# Side-chain replacements in a minibinder against a BadM/Rrf2 regulator

The target is a BadM/Rrf2 family transcriptional regulator from Halanaerobiales, possibly just one domain of it. The site combines a helical surface near its N-terminus, an adjoining loop and the C-terminal tail.

Target sequence: MKTSRKTDYAVHALMILARNKKQELSVKELAEIENVSSSYLAKVMQKLSAAEIVSSAEGKKGGYTLARAAAEINLAQIMKLFEAKDNVFECVDDIHGCSIRDRCKIHNVFGKAYQKMLAELEQTTIKDITDPEIKKGKDLI

Starting binder, with 94 residues in three helices: SGEEERRKRELAYRIVELMMVLDSLKQRFNDLKERSSGEAAAFYRRMVVRALKAYFFLLKFLEAAKRTGKATPEDYEDAIAEGEEAIAALRAAL

Folding the sequences together gives this model.
């Protein structure tokens, strides 16, 4: 399964915040680091904030920090926020003439595969991916 | 293939070294920012962002190179040059 752009930017924003715990970072600063528009990233950050994964500072500055330790934020949580179940099923061929029974079978199979993938992603945290894989035995080569 | 792959490993280690230097510079600018106010603090905050941008550029390069297997030694060398340029600029700002 392929992640959306929003999931990718959300994970990277969390990695950036985990790398720089000493200060909050604004949406503008995060967007500059990620090379994406501030308006696009703002939507991503608002969703993370509503899920209590990041905290926003009040007032005119408006910066973000992690609301939980990086080790407490797993990738399944992020996937659930940005990857609607229907988006996964939209990758399945939706051709006229498909029976409802056949569609239900296909959706059930992809639904089960999606849940198995989420279970695997629950084992990987933002802390785990914040440093390059080289520290974990040279897997980046 | 063996020689090229060994060369790529050496270049990847160099990129990780640059990332460690960038992280150290980021920390130094964070410390300067905390001891400053006004325009000086704003300048140091911009340097923190610049260091983070370079760090994550190199990280994303390594991730893509591992994922695709298609990066050439020249691609690694270009990424290193980008990282070295950023480090030089950050050091000049100290």
């Amino acid at each position: 399964m392929k992640t959306s752009r929003k999931t990718d930017y959300a994970v990277h924003a969390l990695m950036i915040l985990a790398r720089n715990k000493k200060q909050e970072l604004s949406v503008k600063e995060l967007a500059e680091i990620e090379n994406v528009s501030s308006s696009y990233l703002a939507k991503v950050m608002q969703k993370l904030s509503a899920a209590e994964i990041v905290s926003s500072a009040e007032g005119k500055k408006g910066g973000y920090t992690l609301a939980r330790a990086a080790a407490e934020i797993n990738l399944a949580q992020i996937m659930k926020l940005f990857e609607a179940k229907d988006n996964v099923f939209e990758c399945v061929d939706d051709i006229h003439g498909c029976s409802i029974r056949d569609r239900c079978k296909i959706h059930n199979v992809f639904g089960k595969a999606y849940q198995k993938m989420l279970a695997e992603l629950e084992q990987t945290t933002i802390k785990d991916i914040t440093d390059p894989e080289i520290k974990k035995g040279k897997d980046l080569i | 293939s063996g020689e090229e792959e060994r060369r790529k490993r050496e270049l990847a280690y160099r990129i990780v070294e640059l990332m460690m230097v960038l992280d150290s510079l980021k920390q130094r600018f964070n410390d300067l920012k905390e001891r400053s106010s006004g325009e000086a603090a704003a300048f140091y905050r911009r340097m923190v962002v610049r260091a983070l941008k370079a760090y994550f550029f190199l990280l994303k390069f390594l991730e893509a190179a591992k994922r695709t297997g298609k990066a050439t030694p020249e691609d690694y060398e270009d990424a290193i040059a980008e990282g070295e340029e950023a480090i030089a600029a950050l050091r000049a700002a100290l």

All structures and effects here come from a prediction model rather than measurement, so real binding may differ. Each step is made on the current lead, the best design so far, and compared with it.

## Step 1: p.Arg9His/p.Val48Ile

Binder Arg9, in helix 1, rests against Ile141 at the target's C-terminus, while Val48 in helix 2 only brushes target Asn20 and Gln23. Predicted affinity is far lower, and the model cannot place the variant reliably. Histidine may lack the reach to cover Ile141, or isoleucine may crowd its neighbors, but the two cannot be judged separately.

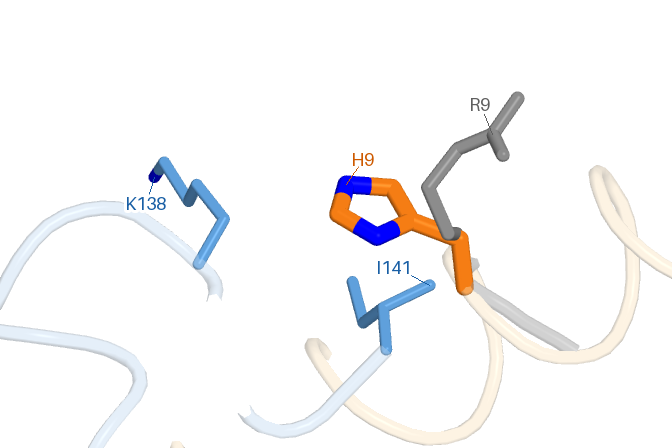
The p.Arg9His variant overlaid on the lead's pose near target Lys138 and Ile141, with the old side chain gray, the new one orange and target residues blue. The close-ups each come from a single predicted structure, whose polar contacts are dashed; only those that persist from model to model count as bonds in the text.

## Step 2: p.Glu34Gln

Binder Glu34, in helix 1, grazes target Lys22. The amide gives much lower predicted affinity and no dependable binding mode. Losing a negative charge near lysine could matter, though so faint a contact hardly explains the drop.

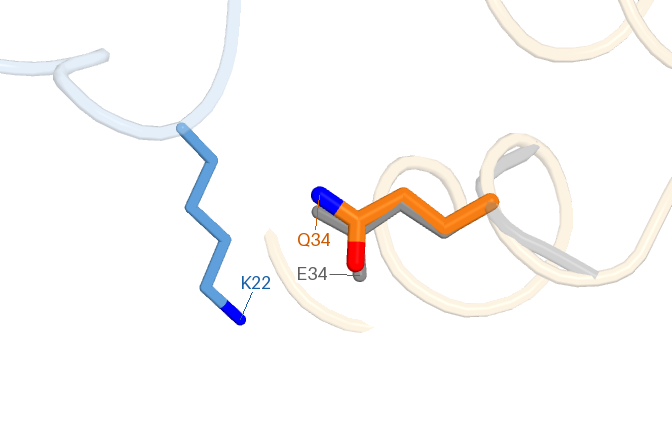
The p.Glu34Gln variant on the lead's pose, beside target Lys22.

## Step 3: p.Asp23Gln

In helix 1, binder Asp23 lies against target Arg19 and forms a salt bridge with it. Predicted affinity falls far lower, leaving the pose uncertain. Glutamine can hydrogen bond, but it is longer and neutral, so it probably makes a poor substitute for a carboxylate paired with arginine.

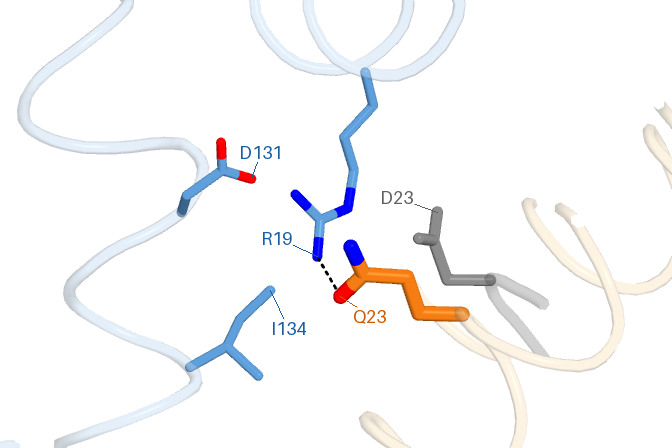
The p.Asp23Gln replacement with target Arg19, Asp131 and Ile134.

## Step 4: p.Asp23His

Here an imidazole replaces the same binder aspartate, the salt-bridge partner of target Arg19. The result is much lower predicted affinity, without a trustworthy complex. Two quite different side chains now give the same outcome, pointing to the negative charge that both lack.

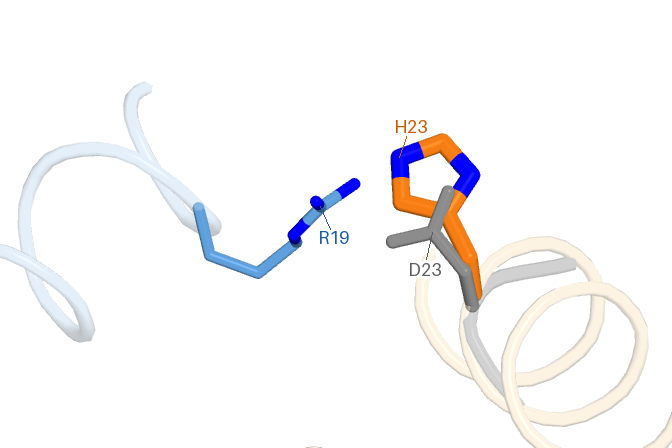
The p.Asp23His variant superimposed on the lead's pose at target Arg19.

## Step 5: p.Tyr13Glu/p.Ala51Ser

Binder Tyr13, in helix 1, covers target Ile134 and Ile141, whereas Ala51 in helix 2 has no lasting target contact. Predicted affinity is higher, and this pair is carried forward in the current lead.

Glu13 only skims Ile141, Ser51 stays clear of the target, and binder Phe56 loses its contact with target Arg19. These contacts do not explain the gain. Glutamate might suit the lysine-rich tail, or serine might subtly adjust the bundle, but neither is tested alone.

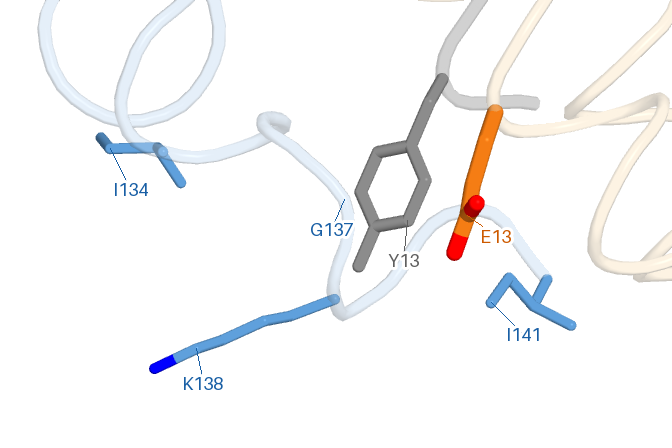
The p.Tyr13Glu replacement with target Ile134, Gly137, Lys138 and Ile141.

## Step 6: p.Asp23Ser/p.Leu52Ile

Binder Asp23 pairs with target Arg19, and Leu52 in helix 2 nestles against target Arg19, Asn20 and Ile33. Together, the replacements leave predicted affinity far lower and the docking unresolved. Removing the charge at 23 may be enough, as steps 3 and 4 suggest, so isoleucine's share is unknown.

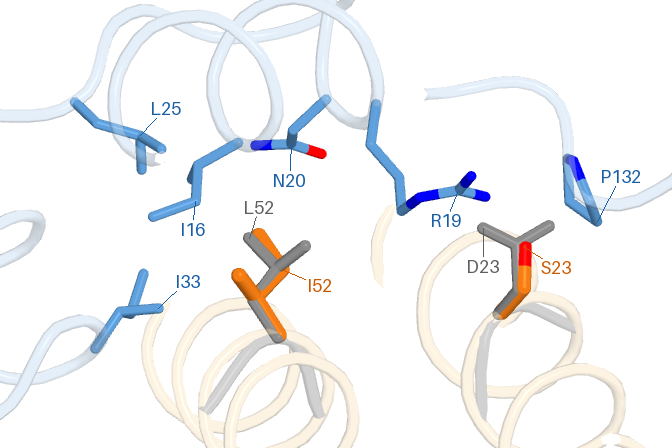
The p.Asp23Ser/p.Leu52Ile variant on the lead's pose, with target residues including Arg19, Asn20 and Ile33.

## Step 7: p.Asn30Ala

Binder Asn30, in helix 1, hydrogen bonds to target Asn20. With alanine, predicted affinity is lower. Ala30 makes no persistent contact, and binder Lys33 loses its hydrogen bond to target Gln23, although binder Tyr55 picks up target Pro132. The amide seems to support a polar network along the target loop that a methyl group cannot maintain.

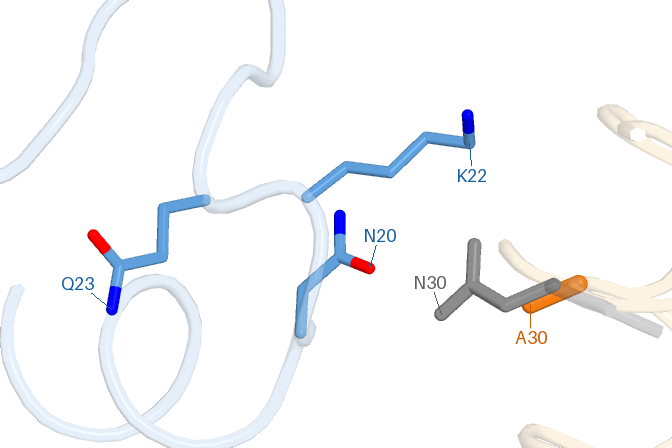
The p.Asn30Ala replacement near target Asn20, Lys22 and Gln23.

## Step 8: p.Leu59Ile

Binder Leu59, in helix 2, makes only glancing contact with target Met15. Its isomer yields far lower predicted affinity and no convincing pose. The contact says little about why. Isoleucine branches closer to the backbone, which might disturb the helix or its packing.

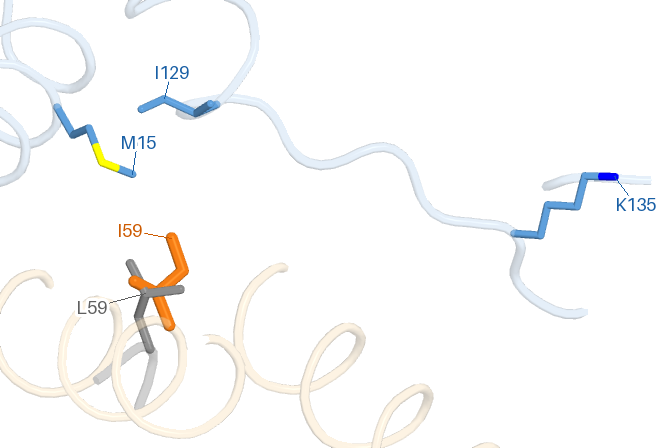
The p.Leu59Ile replacement with target Met15, Ile129 and Lys135.

## Step 9: p.Asp31Trp

Binder Asp31, in helix 1, forms a salt bridge with target Lys22 in the starting design but has no steady partner in the current lead. Predicted affinity comes out much lower, and the binder's placement is unclear. No lost contact accounts for this, though a bulky aromatic may be ill-suited to such a polar edge.

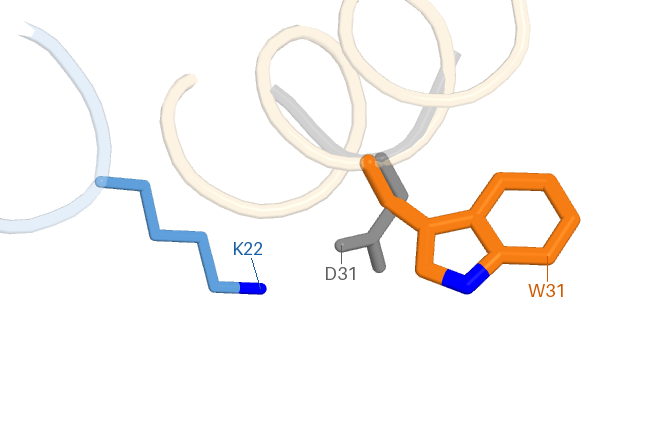
The p.Asp31Trp variant overlaid on the lead's pose beside target Lys22.

## Step 10: p.Ala12Met/p.Asp31Trp

The tryptophan at binder position 31 is now combined with methionine in place of helix 1's Ala12, which sits against target Ile141. This variant has far lower predicted affinity and no reliable pose. Methionine could crowd the tail, but tryptophan alone already causes a large loss, so little is learned about position 12.

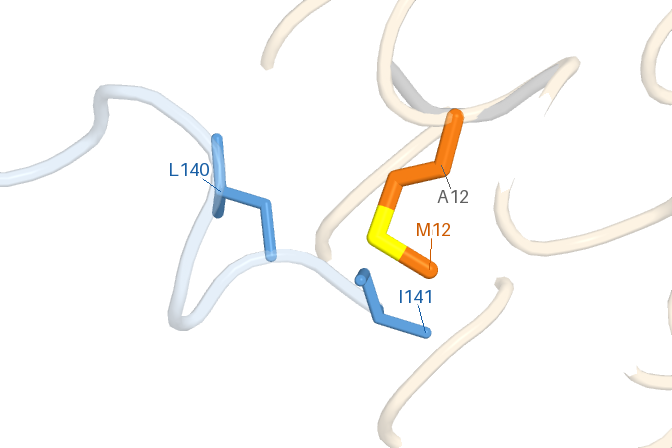
The p.Ala12Met replacement on the lead's pose, near target Leu140 and Ile141.

## Step 11: p.Leu52Val/p.Phe56Leu

These binder residues lie one turn apart in helix 2, with Leu52 against target Arg19, Asn20 and Ile33, and Phe56 against target Met15, Ile16 and Ile33. Shrinking both makes predicted affinity much lower, and no well-defined complex emerges. The replacements are still hydrophobic, so lost volume and shape around Ile33 are the likely problem, though either one could be responsible.

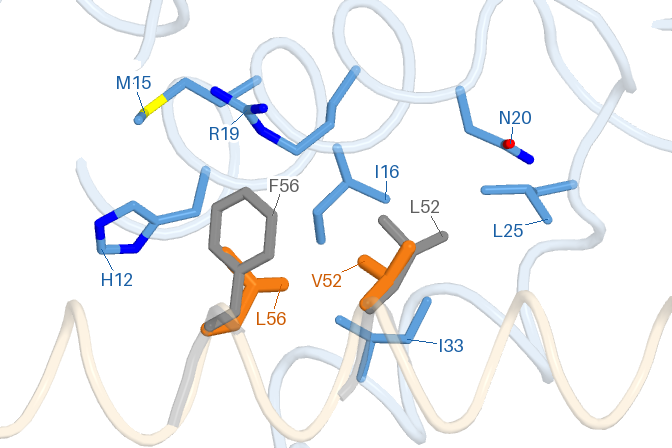
The p.Leu52Val/p.Phe56Leu variant on the lead's pose, with target residues including Met15, Ile16, Arg19 and Ile33.

## Step 12: p.Val49Ala

Binder Val49, in helix 2, fits against target Glu29 and Ile33. Predicted affinity is far lower with alanine, and the model finds no secure placement. Valine's two methyl groups probably cover Ile33 and the nonpolar part of Glu29, which alanine is too short to do.

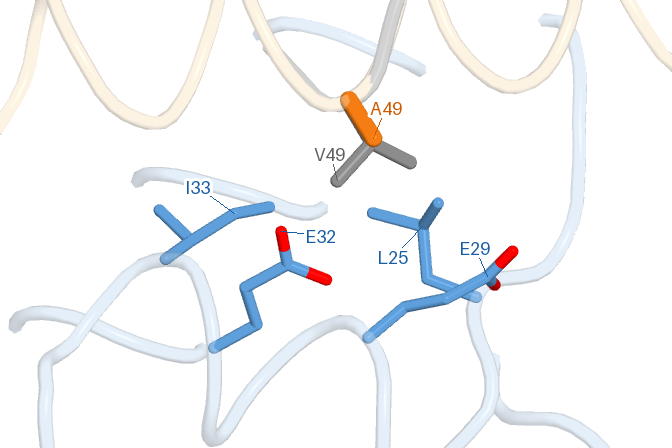
The p.Val49Ala variant laid on the lead's pose among target Leu25, Glu29, Glu32 and Ile33.

## Step 13: p.Lys53Phe/p.Phe56Glu

In helix 2, binder Lys53 runs along target Glu32 and Ile33, while Phe56 covers target Met15, Ile16 and Ile33. The pair gives much lower predicted affinity and an unsettled pose. Glutamate would put a charge on a hydrophobic patch, and phenylalanine would remove a positive charge beside Glu32. Both are plausible causes.

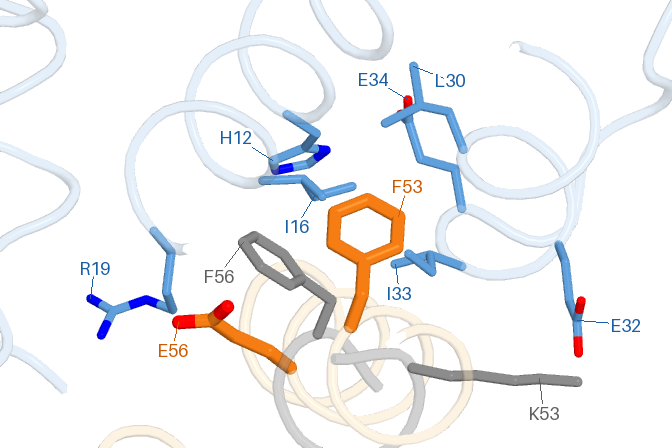
The p.Lys53Phe/p.Phe56Glu variant on the lead's pose, with target residues including Ile16, Glu32, Ile33 and Glu34.

## Step 14: p.Lys26His

Binder Lys26, in helix 1, leans on target Arg19 and hydrogen bonds to its backbone. Histidine brings higher predicted affinity and is kept in the current lead.

His26 still lies against Arg19 but hydrogen bonds to target Asn20 instead, and binder Val49 gains contact with target Glu32. A mostly neutral ring likely sits more comfortably beside arginine than another positive charge does, while still offering a hydrogen bond.

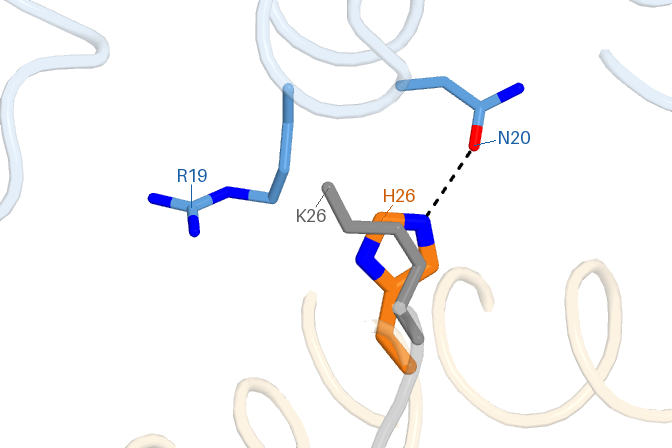
The p.Lys26His replacement with target Arg19 and Asn20.

## Step 15: p.Ala93Lys

Binder Ala93, at the end of helix 3, has no regular contact with the target. Predicted affinity is far lower, with no credible docking. Interface contacts offer no explanation, and the result may reflect an indirect effect or the model's sensitivity to small sequence changes.

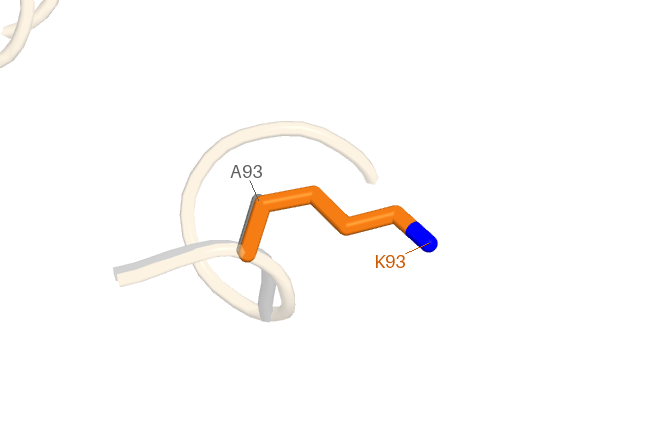
The p.Ala93Lys variant on the lead's pose, with no target residue close enough to draw.

## Step 16: p.Asn30Gln/p.Lys66Glu

Binder Asn30 now hydrogen bonds to target Asn20 and Gln23, and Lys66 in helix 2 bonds to the backbone of target Asp139. Predicted affinity is essentially unchanged, so the current lead stays.

Gln30 keeps the bond to Asn20 but not to Gln23, and Glu66 hardly reaches Asp139. Together with step 7, this suggests that an amide able to reach Asn20 is what counts at 30. The bond from Lys66 looks dispensable, unless the two effects cancel.

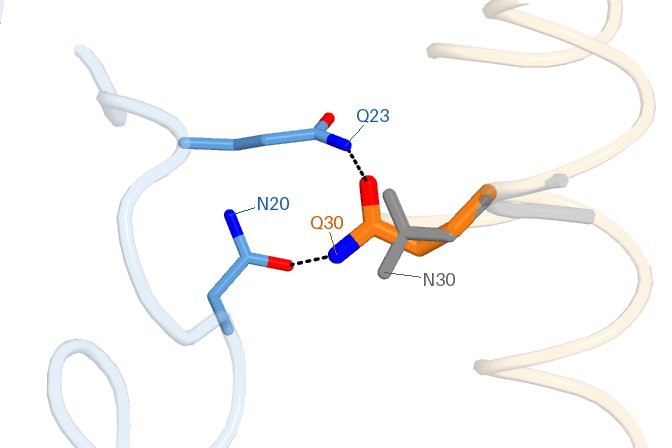
The p.Asn30Gln replacement with target Asn20 and Gln23.

## Step 17: p.Val49Arg

In the current lead, binder Val49 touches target Glu29, Glu32 and Ile33. Arginine sends predicted affinity much lower and leaves the binding mode in doubt. Despite the nearby glutamates, a long charged chain probably fits poorly here. With the alanine result, this suggests a snug space for a medium-sized hydrophobic residue.

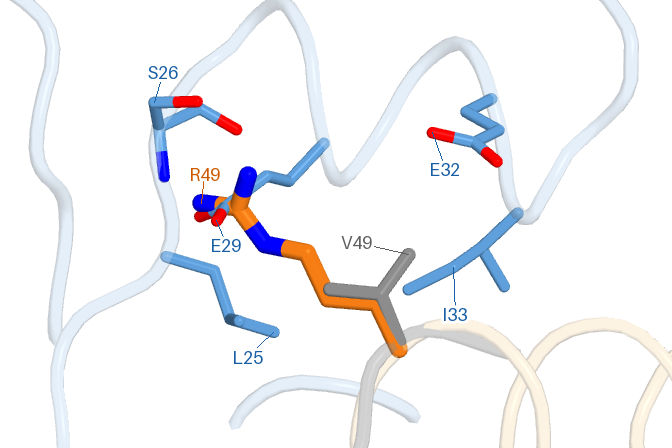
The p.Val49Arg variant on the lead's pose, with target Leu25, Ser26, Glu29, Glu32 and Ile33.

## Step 18: p.Leu52Tyr/p.Lys53Asn

Binder Leu52 contacts target Arg19 and Ile33, and its neighbor Lys53 contacts target Glu32 and Ile33. Far lower predicted affinity follows, with no firm pose. Tyrosine may overfill leucine's space, while asparagine lacks lysine's length and charge. Their individual contributions remain unknown.

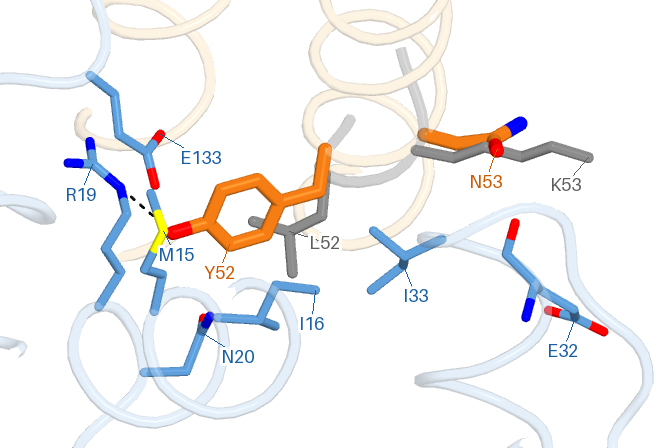
The p.Leu52Tyr/p.Lys53Asn pair with target residues including Arg19, Asn20, Glu32 and Ile33.

## Step 19: p.Asp78Ala

Binder Asp78, in helix 3, makes no sustained target contact. Predicted affinity stays about level, and the replacement is not kept. Ala78 is also away from the target, consistent with a position that has little role in binding.

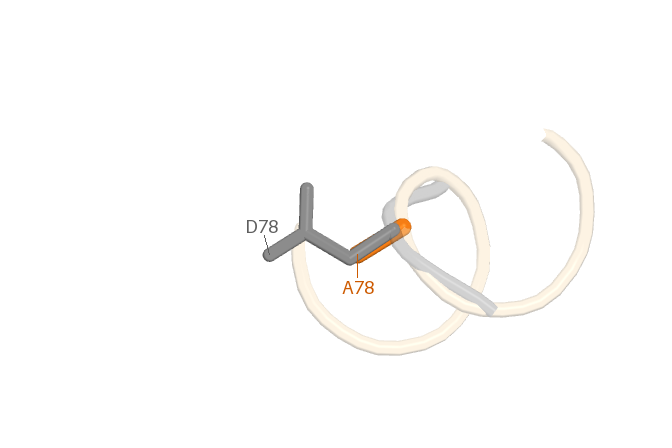
The p.Asp78Ala replacement, with no target residue near enough to show.

## The resulting design

The best design overall comes from step 14 and carries p.Tyr13Glu/p.Lys26His/p.Ala51Ser. Its predicted affinity is far higher than the starting binder's, and its interface is modelled with confidence.

Final sequence: SGEEERRKRELAERIVELMMVLDSLHQRFNDLKERSSGEAAAFYRRMVVRSLKAYFFLLKFLEAAKRTGKATPEDYEDAIAEGEEAIAALRAAL

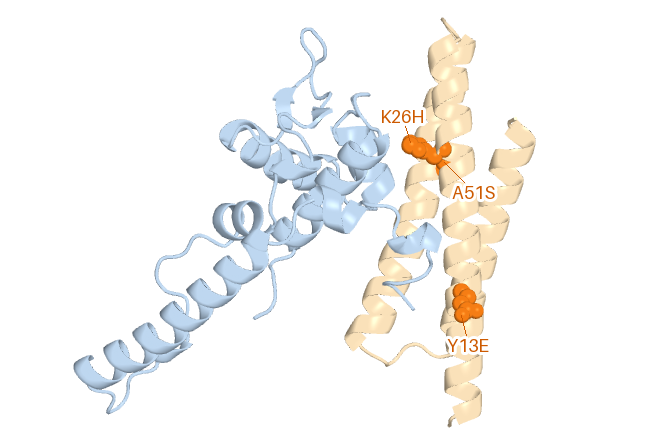
The whole final complex, with the target pale blue, the binder pale orange and side chains that differ from the start as orange spheres.

## What this target wants from a binder

The predictions favor closely fitted hydrophobic side chains around target Met15, Ile16 and Ile33, supplied by binder Val49, Leu52 and Phe56 along with the stem of Lys53. The evidence is clearest for valine at 49, since the other positions change only in pairs.

At target Arg19 and Asn20, they favor aspartate at binder position 23, histidine over lysine at 26, and an amide at 30. Binder Tyr55 also hydrogen bonds to Arg19, while Arg45 and Arg46 pair with target Glu29 and Glu32, though these three are untested. Binder Arg9, Ala12, Glu13 and Val16 meet Ile141 in the target's tail, where an aromatic at 13 appears unnecessary.

The predictions argue against removing the charge at binder position 23, stripping the amide from 30, or shrinking or charging the hydrophobic center. They also disfavor Trp31, Gln34, Ile59 and Lys93 in the binder, so a position with little target contact should not be assumed free to change.